# Designing a minibinder against dephospho-CoA kinase

The target was dephospho-CoA kinase from Bacillaceae.

Target sequence: MLLGLNPDEVRLADHSPGWKTEFQKVRKNLLENTNIPDSHIAHIGSTAITGIPAKPVIDVMAAVEDLAAIDKQLIAGLRAAGFLQLKVKRPGEMVFARFADEDYKIKTHFLHLVEYEGVLWKNLLFFRDYLNDNEDARKEYVQLKLDYIKNISTGIKAYTEYKESFVNRITELRGTEEK

Starting minibinder: QSRKEEMQELMSEVRSDMLQADPDIDDDLGELFALLISSSSSSDSDDDDGSSSEEDRQEAQELLQKLERKFQSGEFQSPADKHLFRVLRRLFQQ

Modelled complex:
Amino acid sequence: MLLGLNPDEVRLADHSPGWKTEFQKVRKNLLENTNIPDSHIAHIGSTAITGIPAKPVIDVMAAVEDLAAIDKQLIAGLRAAGFLQLKVKRPGEMVFARFADEDYKIKTHFLHLVEYEGVLWKNLLFFRDYLNDNEDARKEYVQLKLDYIKNISTGIKAYTEYKESFVNRITELRGTEEK
Amino acid sequence: QSRKEEMQELMSEVRSDMLQADPDIDDDLGELFALLISSSSSSDSDDDDGSSSEEDRQEAQELLQKLERKFQSGEFQSPADKHLFRVLRRLFQQ
């Protein structure tokens, strides 16, 4: 199974059972190299949603009790598991990536480090679970991704912004249903 | 071209050093490396964004200057940090 995209490539891959297998390998590596409990590691994103196409990049979520209290031993353990920290400007999240190449051009996995039971933890799990349980939402999401690729330029940032509107709408459902 | 091969060898050396690095790596070195790998590709996950390369270039230049002062003053505590800085400095001079 081939993960990652070449720098000029914009492609969705058909859903692969291998994505779940790859997540389990990452989970094992994290358990072996860090003190993150198994209950704090989750497969998220499009590759964790049954039967839909996705970019062949695995999103993993891991959680700690307090992001402000991260020690260097955890960072070194993530590094030993193949995860290198990225510079991102999103509050409440630290992002790491695995790469297929020695030039760091092809990201194959993302690890999203968040606070356990925080807003982002809950939203990312809700998005995954809602789409797994709601065929109409899945179909809408798939059509949105296909329309983007068919009709819009190859800009990665434009695709992300288009997708973010849908994701926000779904995660707002968590707030209205959990009252 | 031999310059492309030199860049690839430097990147391979950085990858090896970072994967084997001591937990006590200098914080500014870690930030510089994170900038390097964050701006290297346009491949994003379905749930993730990249950042602007213009602001990243300016931030990298400021970190390089700060790290150069540390290097000249002998403030790096480990030979591994000194070596990693030399390699990263060469990568950004291209």
């Amino acid at each position: 199974m081939l993960l990652g995209l070449n720098p000029d490539e914009v492609r969705l891959a058909d859903h692969s059972p291998g994505w779940k297998t790859e997540f389990q390998k990452v989970r094992k590596n994290l358990l072996e190299n860090t003190n993150i409990p198994d209950s704090h590691i989750a497969h998220i994103g499009s590759t964790a949603i049954t039967g839909i196409p996705a970019k062949p990049v695995i999103d993993v979520m891991a959680a700690v009790e307090d992001l402000a209290a991260i020690d260097k031993q955890l960072i070194a353990g993530l590094r030993a598991a193949g995860f290198l920290q990225l510079k991102v400007k999103r509050p409440g999240e630290m992002v790491f990536a695995r790469f297929a190449d020695e030039d760091y051009k092809i990201k194959t996995h993302f690890l999203h480090l968040v606070e356990y039971e925080g807003v982002l933890w809950k939203n990312l799990l809700f998005f995954r679970d809602y789409l797994n349980d709601n065929e109409d939402a899945r179909k809408e999401y798939v059509q949105l991704k296909l329309d983007y690729i068919k009709n819009i330029s190859t800009g990665i940032k434009a695709y992300t912004e288009y997708k973010e509107s849908f994701v926000n709408r779904i995660t707002e459902l968590r707030g209205t249903e959990e009252k | 071209q031999s310059r492309k091969e030199e860049m690839q060898e430097l990147m391979s050396e950085v990858r090896s050093d970072m994967l084997q690095a001591d937990p006590d790596i200098d914080d500014d070195l870690g930030e510089l490396f994170a900038l390097l790998i964050s701006s290297s590709s346009s491949s994003d996950s379905d749930d993730d964004d990249g950042s602007s390369s213009e602001e990243d270039r300016q931030e990298a230049q400021e970190l390089l200057q700060k790290l150069e002062r540390k290097f000249q003053s002998g403030e790096f505590q480990s030979p591994a940090d000194k070596h990693l800085f030399r390699v990263l400095r060469r990568l950004f001079q291209q």

Every structure and outcome here was predicted computationally, and none has been tested at the bench.

1. The first variant combined Met11Phe, Ser16Lys and Asp22Ser, and predicted affinity rose sharply. Phe11, in the binder's first helix, lay against target Asp103 and Tyr104, as methionine had. Ser22, in the following loop, made a backbone hydrogen bond to target Arg79, which aspartate had only grazed. Position 16 stayed clear of the target, while binder Arg15 gained a salt bridge to target Glu102. The new polar bonds may explain the gain, though no single substitution could be credited. This variant became the reference.

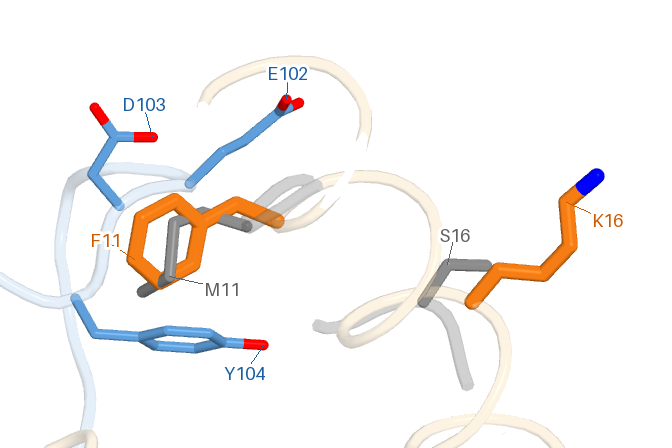
Met11Phe and Ser16Lys with target Glu102, Asp103 and Tyr104; old side chains are gray, new ones orange and target residues blue. Only one of the repeated predictions is pictured each time, with dashes for its possible hydrogen bonds; the discussion ignores those that don't recur across predictions.

2. With Phe11Asn, Asp48Gln and Asp49Trp, predicted affinity fell steeply. Asn11 hardly reached the target residues that phenylalanine had covered, the binder shifted, and its Arg15 lost the salt bridge to target Glu102. New contacts did not compensate, including those in the binder's long loop: Gln48 hydrogen-bonded to target Arg90, and Trp49 rested on target Thr160 and Glu164. Asparagine may have been too short for position 11. The reference was kept.

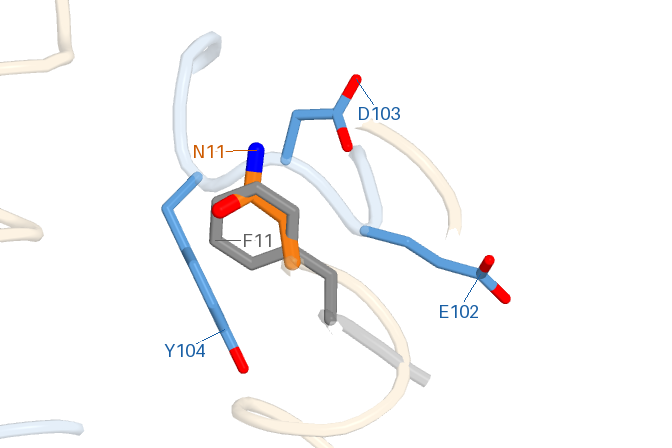
Phe11Asn beside target Glu102, Asp103 and Tyr104.

3. Pro23Asp, Phe33Leu and Asp44Tyr lowered predicted affinity and were discarded. Pro23 had sat against target Lys72 and Ala76, and Phe33, in the second helix, against target Leu84 and Tyr104. In the shifted pose, Asp23 kept only faint contact and Leu33 nothing steady, while Tyr44 merely brushed the target. Losing two rings that supplied nonpolar surface was the likely cost.

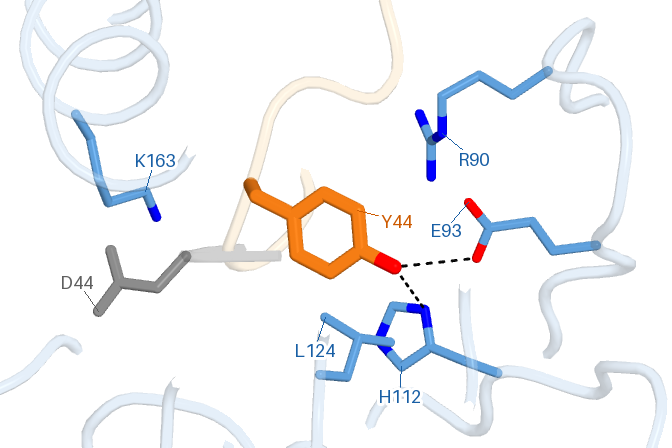
Asp44Tyr with target Arg90, His112 and Leu124, the old binder overlaid on the new pose.

4. Next came Met18Asp, Pro23Gln and Ser41Phe, and predicted affinity dropped a long way. In the reference, Met18 had leaned on target Arg79 and made a backbone hydrogen bond to it, Pro23 had met target Lys72 and Ala76, and Ser41 had touched target Pro7. The variant could not be placed reliably, so the cause remained uncertain, and it was set aside.

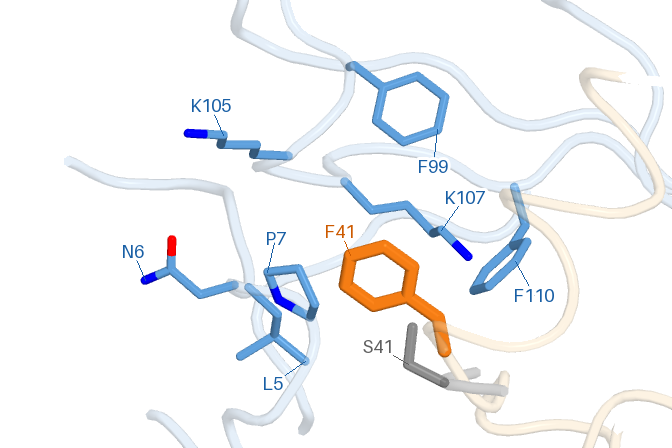
Ser41Phe among target Pro7, Phe99, Lys107 and Phe110.

5. Predicted affinity also fell with Pro23Val, Asp24Val and Ser39Gln. Val23 lost proline's hold on target Lys72 and Ala76, while positions 24 and 39 contributed little before or after. The binder moved, and fresh contacts from its Ser41, Ser43 and Ser45 did not offset the loss. Valine is nonpolar too, so proline's shape or backbone rigidity may have mattered. The reference stood.

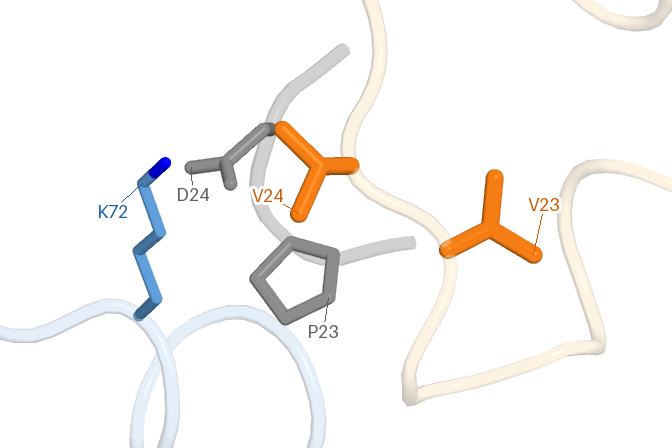
Pro23Val and Asp24Val near target Lys72, with the old binder superimposed on the new pose.

6. Phe33Leu, Ser38Asp and Ser43Tyr brought a large fall in predicted affinity and were rejected. No dependable pose emerged. The substitutions removed the ring lying on target Leu84 and Tyr104, a serine hydrogen-bonded to the backbone of target Lys87, and another serine touching target Phe110. Aspartate cannot donate a hydrogen bond as serine does, which may have contributed.

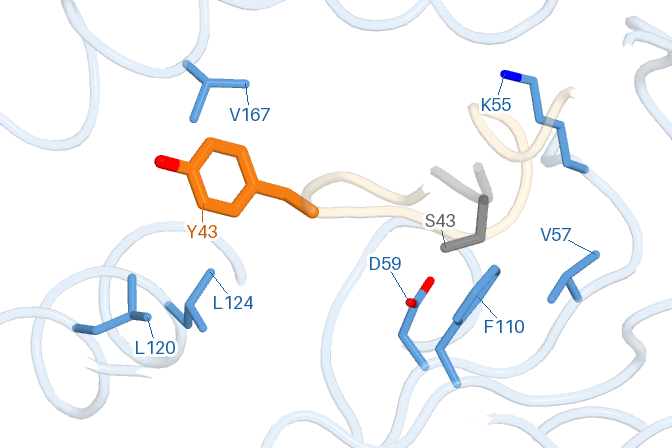
Ser43Tyr near target Lys55, Val57 and Phe110, with the variant laid over the earlier design's pose.

7. Phe11Arg with Ala34Gln left predicted affinity essentially unchanged. Arg11 preserved the packing on target Asp103 and Tyr104, adding a salt bridge to the former and a backbone hydrogen bond to the latter. Gln34 traded alanine's contact with target Leu86 for contacts with Gln85 and Lys87, including a hydrogen bond to Gln85. The pose shifted, and binder Arg15 gained bonds to the target backbone but stopped packing on Glu102. The extra bonds brought no clear benefit, and the reference remained.

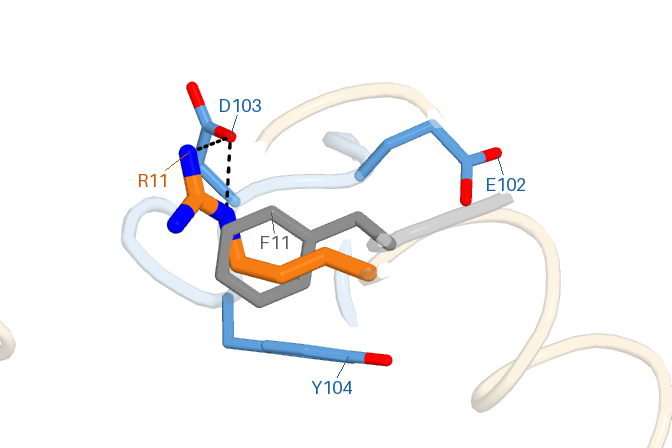
Phe11Arg alongside target Glu102, Asp103 and Tyr104.

8. A variant carrying Pro23Glu, Ser45Ala and Asp49Trp fell in predicted affinity and was dropped. Glu23 only skimmed target Lys72, Ala76 and Arg79, despite a charge that might have suited the basic pair. Ala45 made glancing contacts, and Trp49 found no steady partner. Once more, the clearest loss was proline's packing.

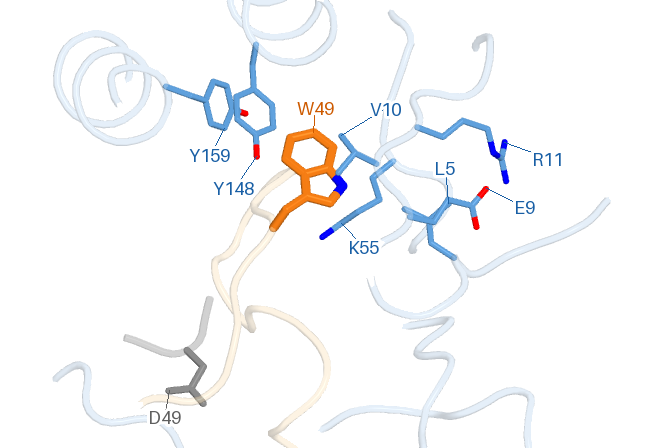
Asp49Trp with target Lys55, Tyr148 and Tyr159, the old binder overlaid on the new pose.

9. Gln8Arg and Asp47Glu made little difference to predicted affinity. Arg8 came just within reach of target Asp103. Glu47 lost aspartate's salt bridge to target Arg90 despite keeping the charge, while binder Ser42 gained a hydrogen bond to target Lys55. These changes may have cancelled out, and neither substitution was kept.

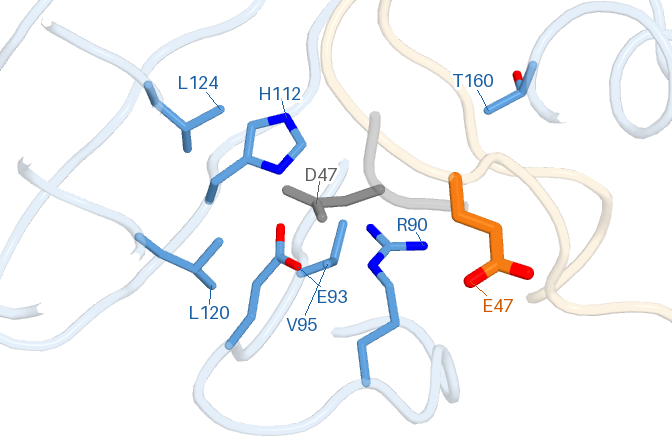
Asp47Glu near target Arg90, Glu93 and His112.

10. With Asp27Asn, Ser38Ala and Glu59Asp, predicted affinity fell heavily, and no trustworthy pose was found. Each altered a polar link. Asn27 lacked the charge that had paired with target Lys72, Ala38 lacked the hydroxyl that had bonded to the backbone of target Lys87, and Asp59 shortened the third-helix acid that had paired with that lysine. Any of these could have mattered, and the reference stayed.

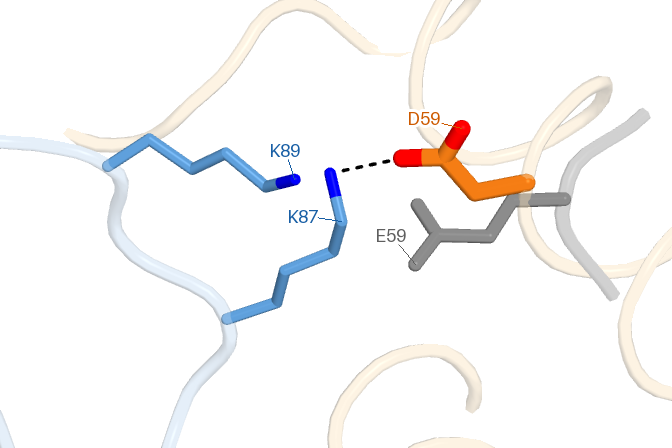
Glu59Asp beside target Lys87 and Lys89.

11. Combining Gln8Arg, Phe11Arg and Ser40Ala raised predicted affinity. Arg11 again added a salt bridge to target Asp103 and a backbone hydrogen bond to Tyr104, while Arg8 barely reached Asp103. Ala40 settled against target Tyr104, where serine had made no steady contact, and in the shifted pose binder Ser12 hydrogen-bonded to target Glu102. Both arginines had appeared in neutral variants, so the gain may have come from Ala40 or from the combination. This became the new reference.

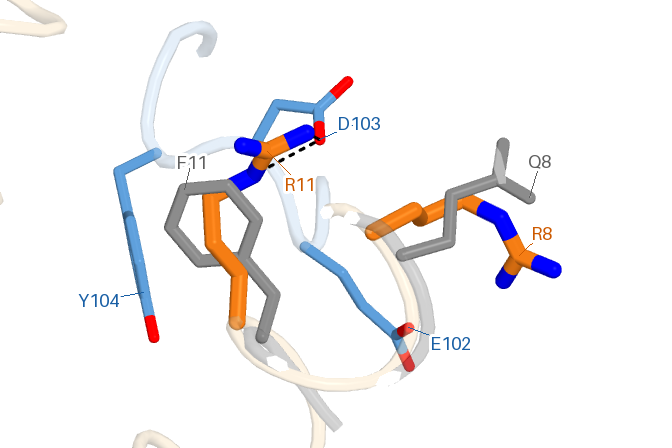
Phe11Arg and Gln8Arg with target Glu102, Asp103 and Tyr104.

12. Ser12Asn, Val14Glu and Asp48Gly sent predicted affinity far down, leaving no reliable pose. Ser12 had been bonded to target Glu102, whereas Val14 and Asp48 had only brushed target Tyr104 and Arg90, respectively. Disturbing that bond or placing an acid near the target's acidic loop could have been responsible. The variant was discarded.

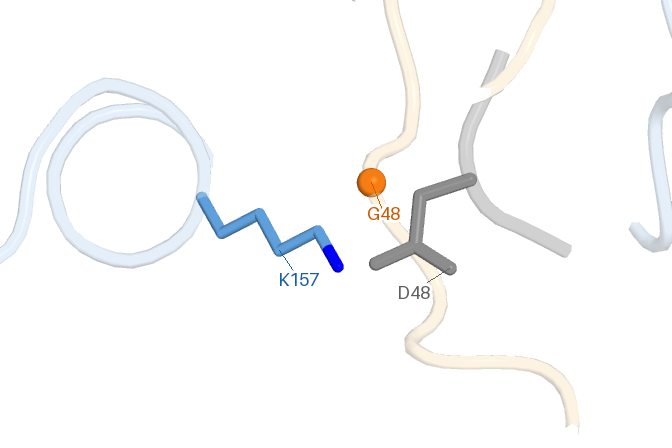
Asp48Gly near target Lys157.

13. Predicted affinity fell markedly with Arg11Lys and Met18Leu. Lys11 kept the packing and backbone bond but lost the salt bridge to target Asp103. Leu18 kept its backbone bond to target Arg79, yet neighboring binder Leu19 came away from target Gly82 and Leu84, and binder Arg15 lost its bond to the backbone of target Phe99. Since phenylalanine had served at position 11 without a salt bridge, disturbed seating of the first helix may also have counted. The reference held.

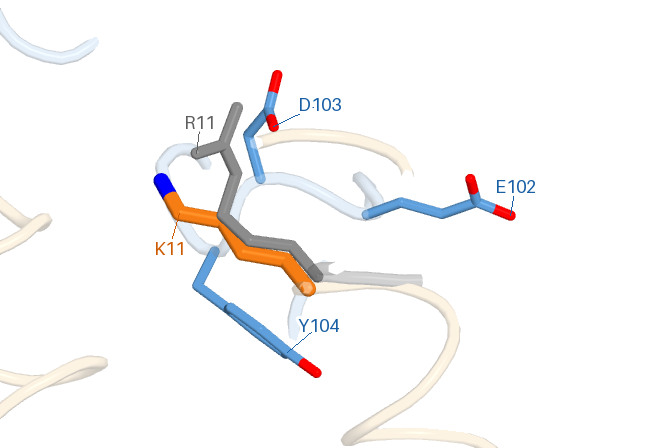
Arg11Lys next to target Glu102, Asp103 and Tyr104.

14. Met18Gln, Ser38Gln and Asp49Gln produced a steep fall in predicted affinity and were not retained. The original residues had bonded to target Arg79, Lys87 and Lys89, respectively, each through a backbone group. Without a credible pose, blame could not be assigned, although this was the third replacement at both 18 and 38 to accompany a large loss.

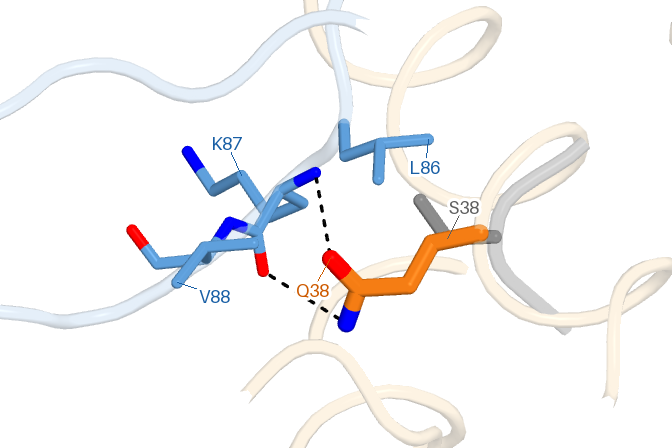
Ser38Gln beside target Leu86, Lys87 and Val88.

15. The pair Ile25Leu and Leu35Val increased predicted affinity. Leu25, in the loop before the second helix, made a backbone hydrogen bond to target Lys72, which isoleucine had scarcely touched. Val35 stayed against target Lys87, and binder Asp56 gained a salt bridge to that lysine. Leucine may have eased the loop's fit, and the smaller valine may have made room for Asp56. Both were carried into the new reference.

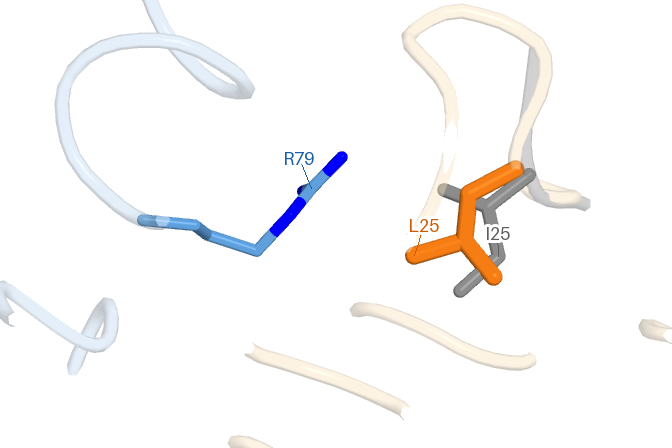
Ile25Leu near target Arg79.

16. After Phe33His, Val35Ile and Asp47Glu, predicted affinity held about level. His33 stayed on target Leu84 and hydrogen-bonded to Tyr104. Ile35 still touched target Lys87, but binder Asp56 lost its salt bridge there, and Glu47 gave up aspartate's contact with target Phe110. Binder Arg11 also lost its backbone bond to target Tyr104. Gains and losses seemed to balance, so the reference was unchanged.

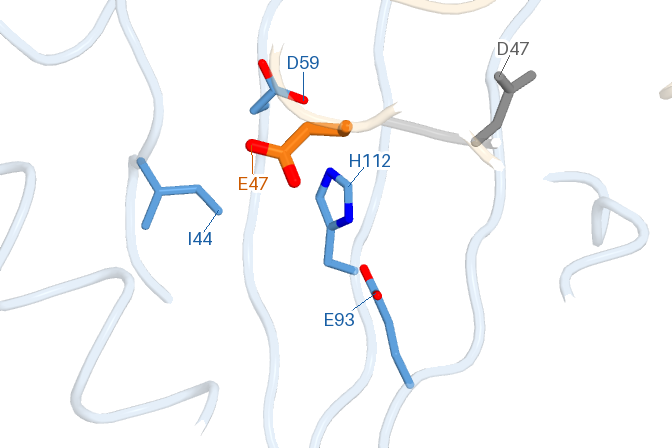
Asp47Glu with target Asp59, Glu93 and His112, the old binder superimposed on the new pose.

17. Phe33His together with Ala34Gln lifted predicted affinity. His33 preserved the ring's packing on target Leu84 and Tyr104 and added a hydrogen bond to the tyrosine. Gln34 kept alanine's contacts with target Leu86 and Lys87 while hydrogen-bonding to Gln85. Binder Asp46 gained a salt bridge to target Lys55, though binder Arg11 lost contact with target Tyr104 and Ile37 with target Leu84. Each substitution had appeared in a neutral variant, so their benefit probably depended on context. Both were kept.

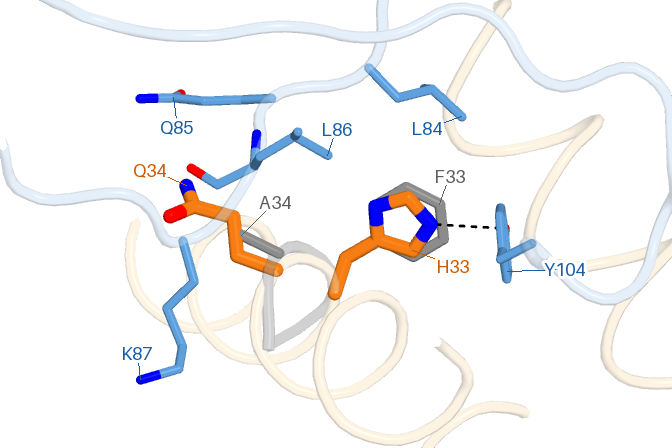
Ala34Gln and Phe33His against target Leu84, Gln85, Leu86, Lys87 and Tyr104.

That last variant was the best overall, with a confidently modelled interface and predicted affinity far above the start. It carried Gln8Arg, Met11Arg, Ser16Lys, Asp22Ser, Ile25Leu, Phe33His, Ala34Gln, Leu35Val and Ser40Ala.

Final minibinder: QSRKEEMRELRSEVRKDMLQASPDLDDDLGELHQVLISSASSSDSDDDDGSSSEEDRQEAQELLQKLERKFQSGEFQSPADKHLFRVLRRLFQQ

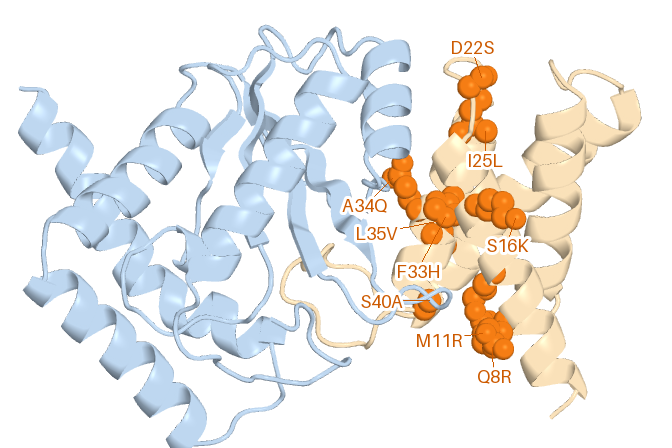
The whole final complex, with the target pale blue, the binder pale orange and side chains that differ from the start shown as orange spheres.

What did this target want? At its acidic Glu102 and Asp103, the predictions favored Ser12 and Arg15 on the binder, with a large side chain such as arginine or phenylalanine at position 11. Over target Leu84, Leu86, Phe99 and Tyr104, they favored nonpolar packing from binder Leu19, Leu36 and Ile37, plus an aromatic ring at 33. Polar groups suited the edge of that patch when they had partners, as binder His33 and Gln34 did.

Along target Lys72, Ala76 and Arg79, the predictions favored binder Met18, Pro23 and a loop offering backbone hydrogen bonds, with Ser22 and Leu25. Binder acids complemented the target's basic residues: Asp27 at Lys72, Asp46 at Lys55, Asp47 at Arg90, and Asp49, Asp56 and Glu59 at Lys87, where the binder also placed its compact Val35 and Ser38.

The predictions argued against replacing binder Met18, Pro23 or Ser38, since every variant that did so lost ground. Variants with asparagine or lysine at 11, leucine at 33, or bulky aromatics in the long serine- and aspartate-rich loop also fared worse. Because substitutions always came in groups, these patterns are stronger evidence than any single result.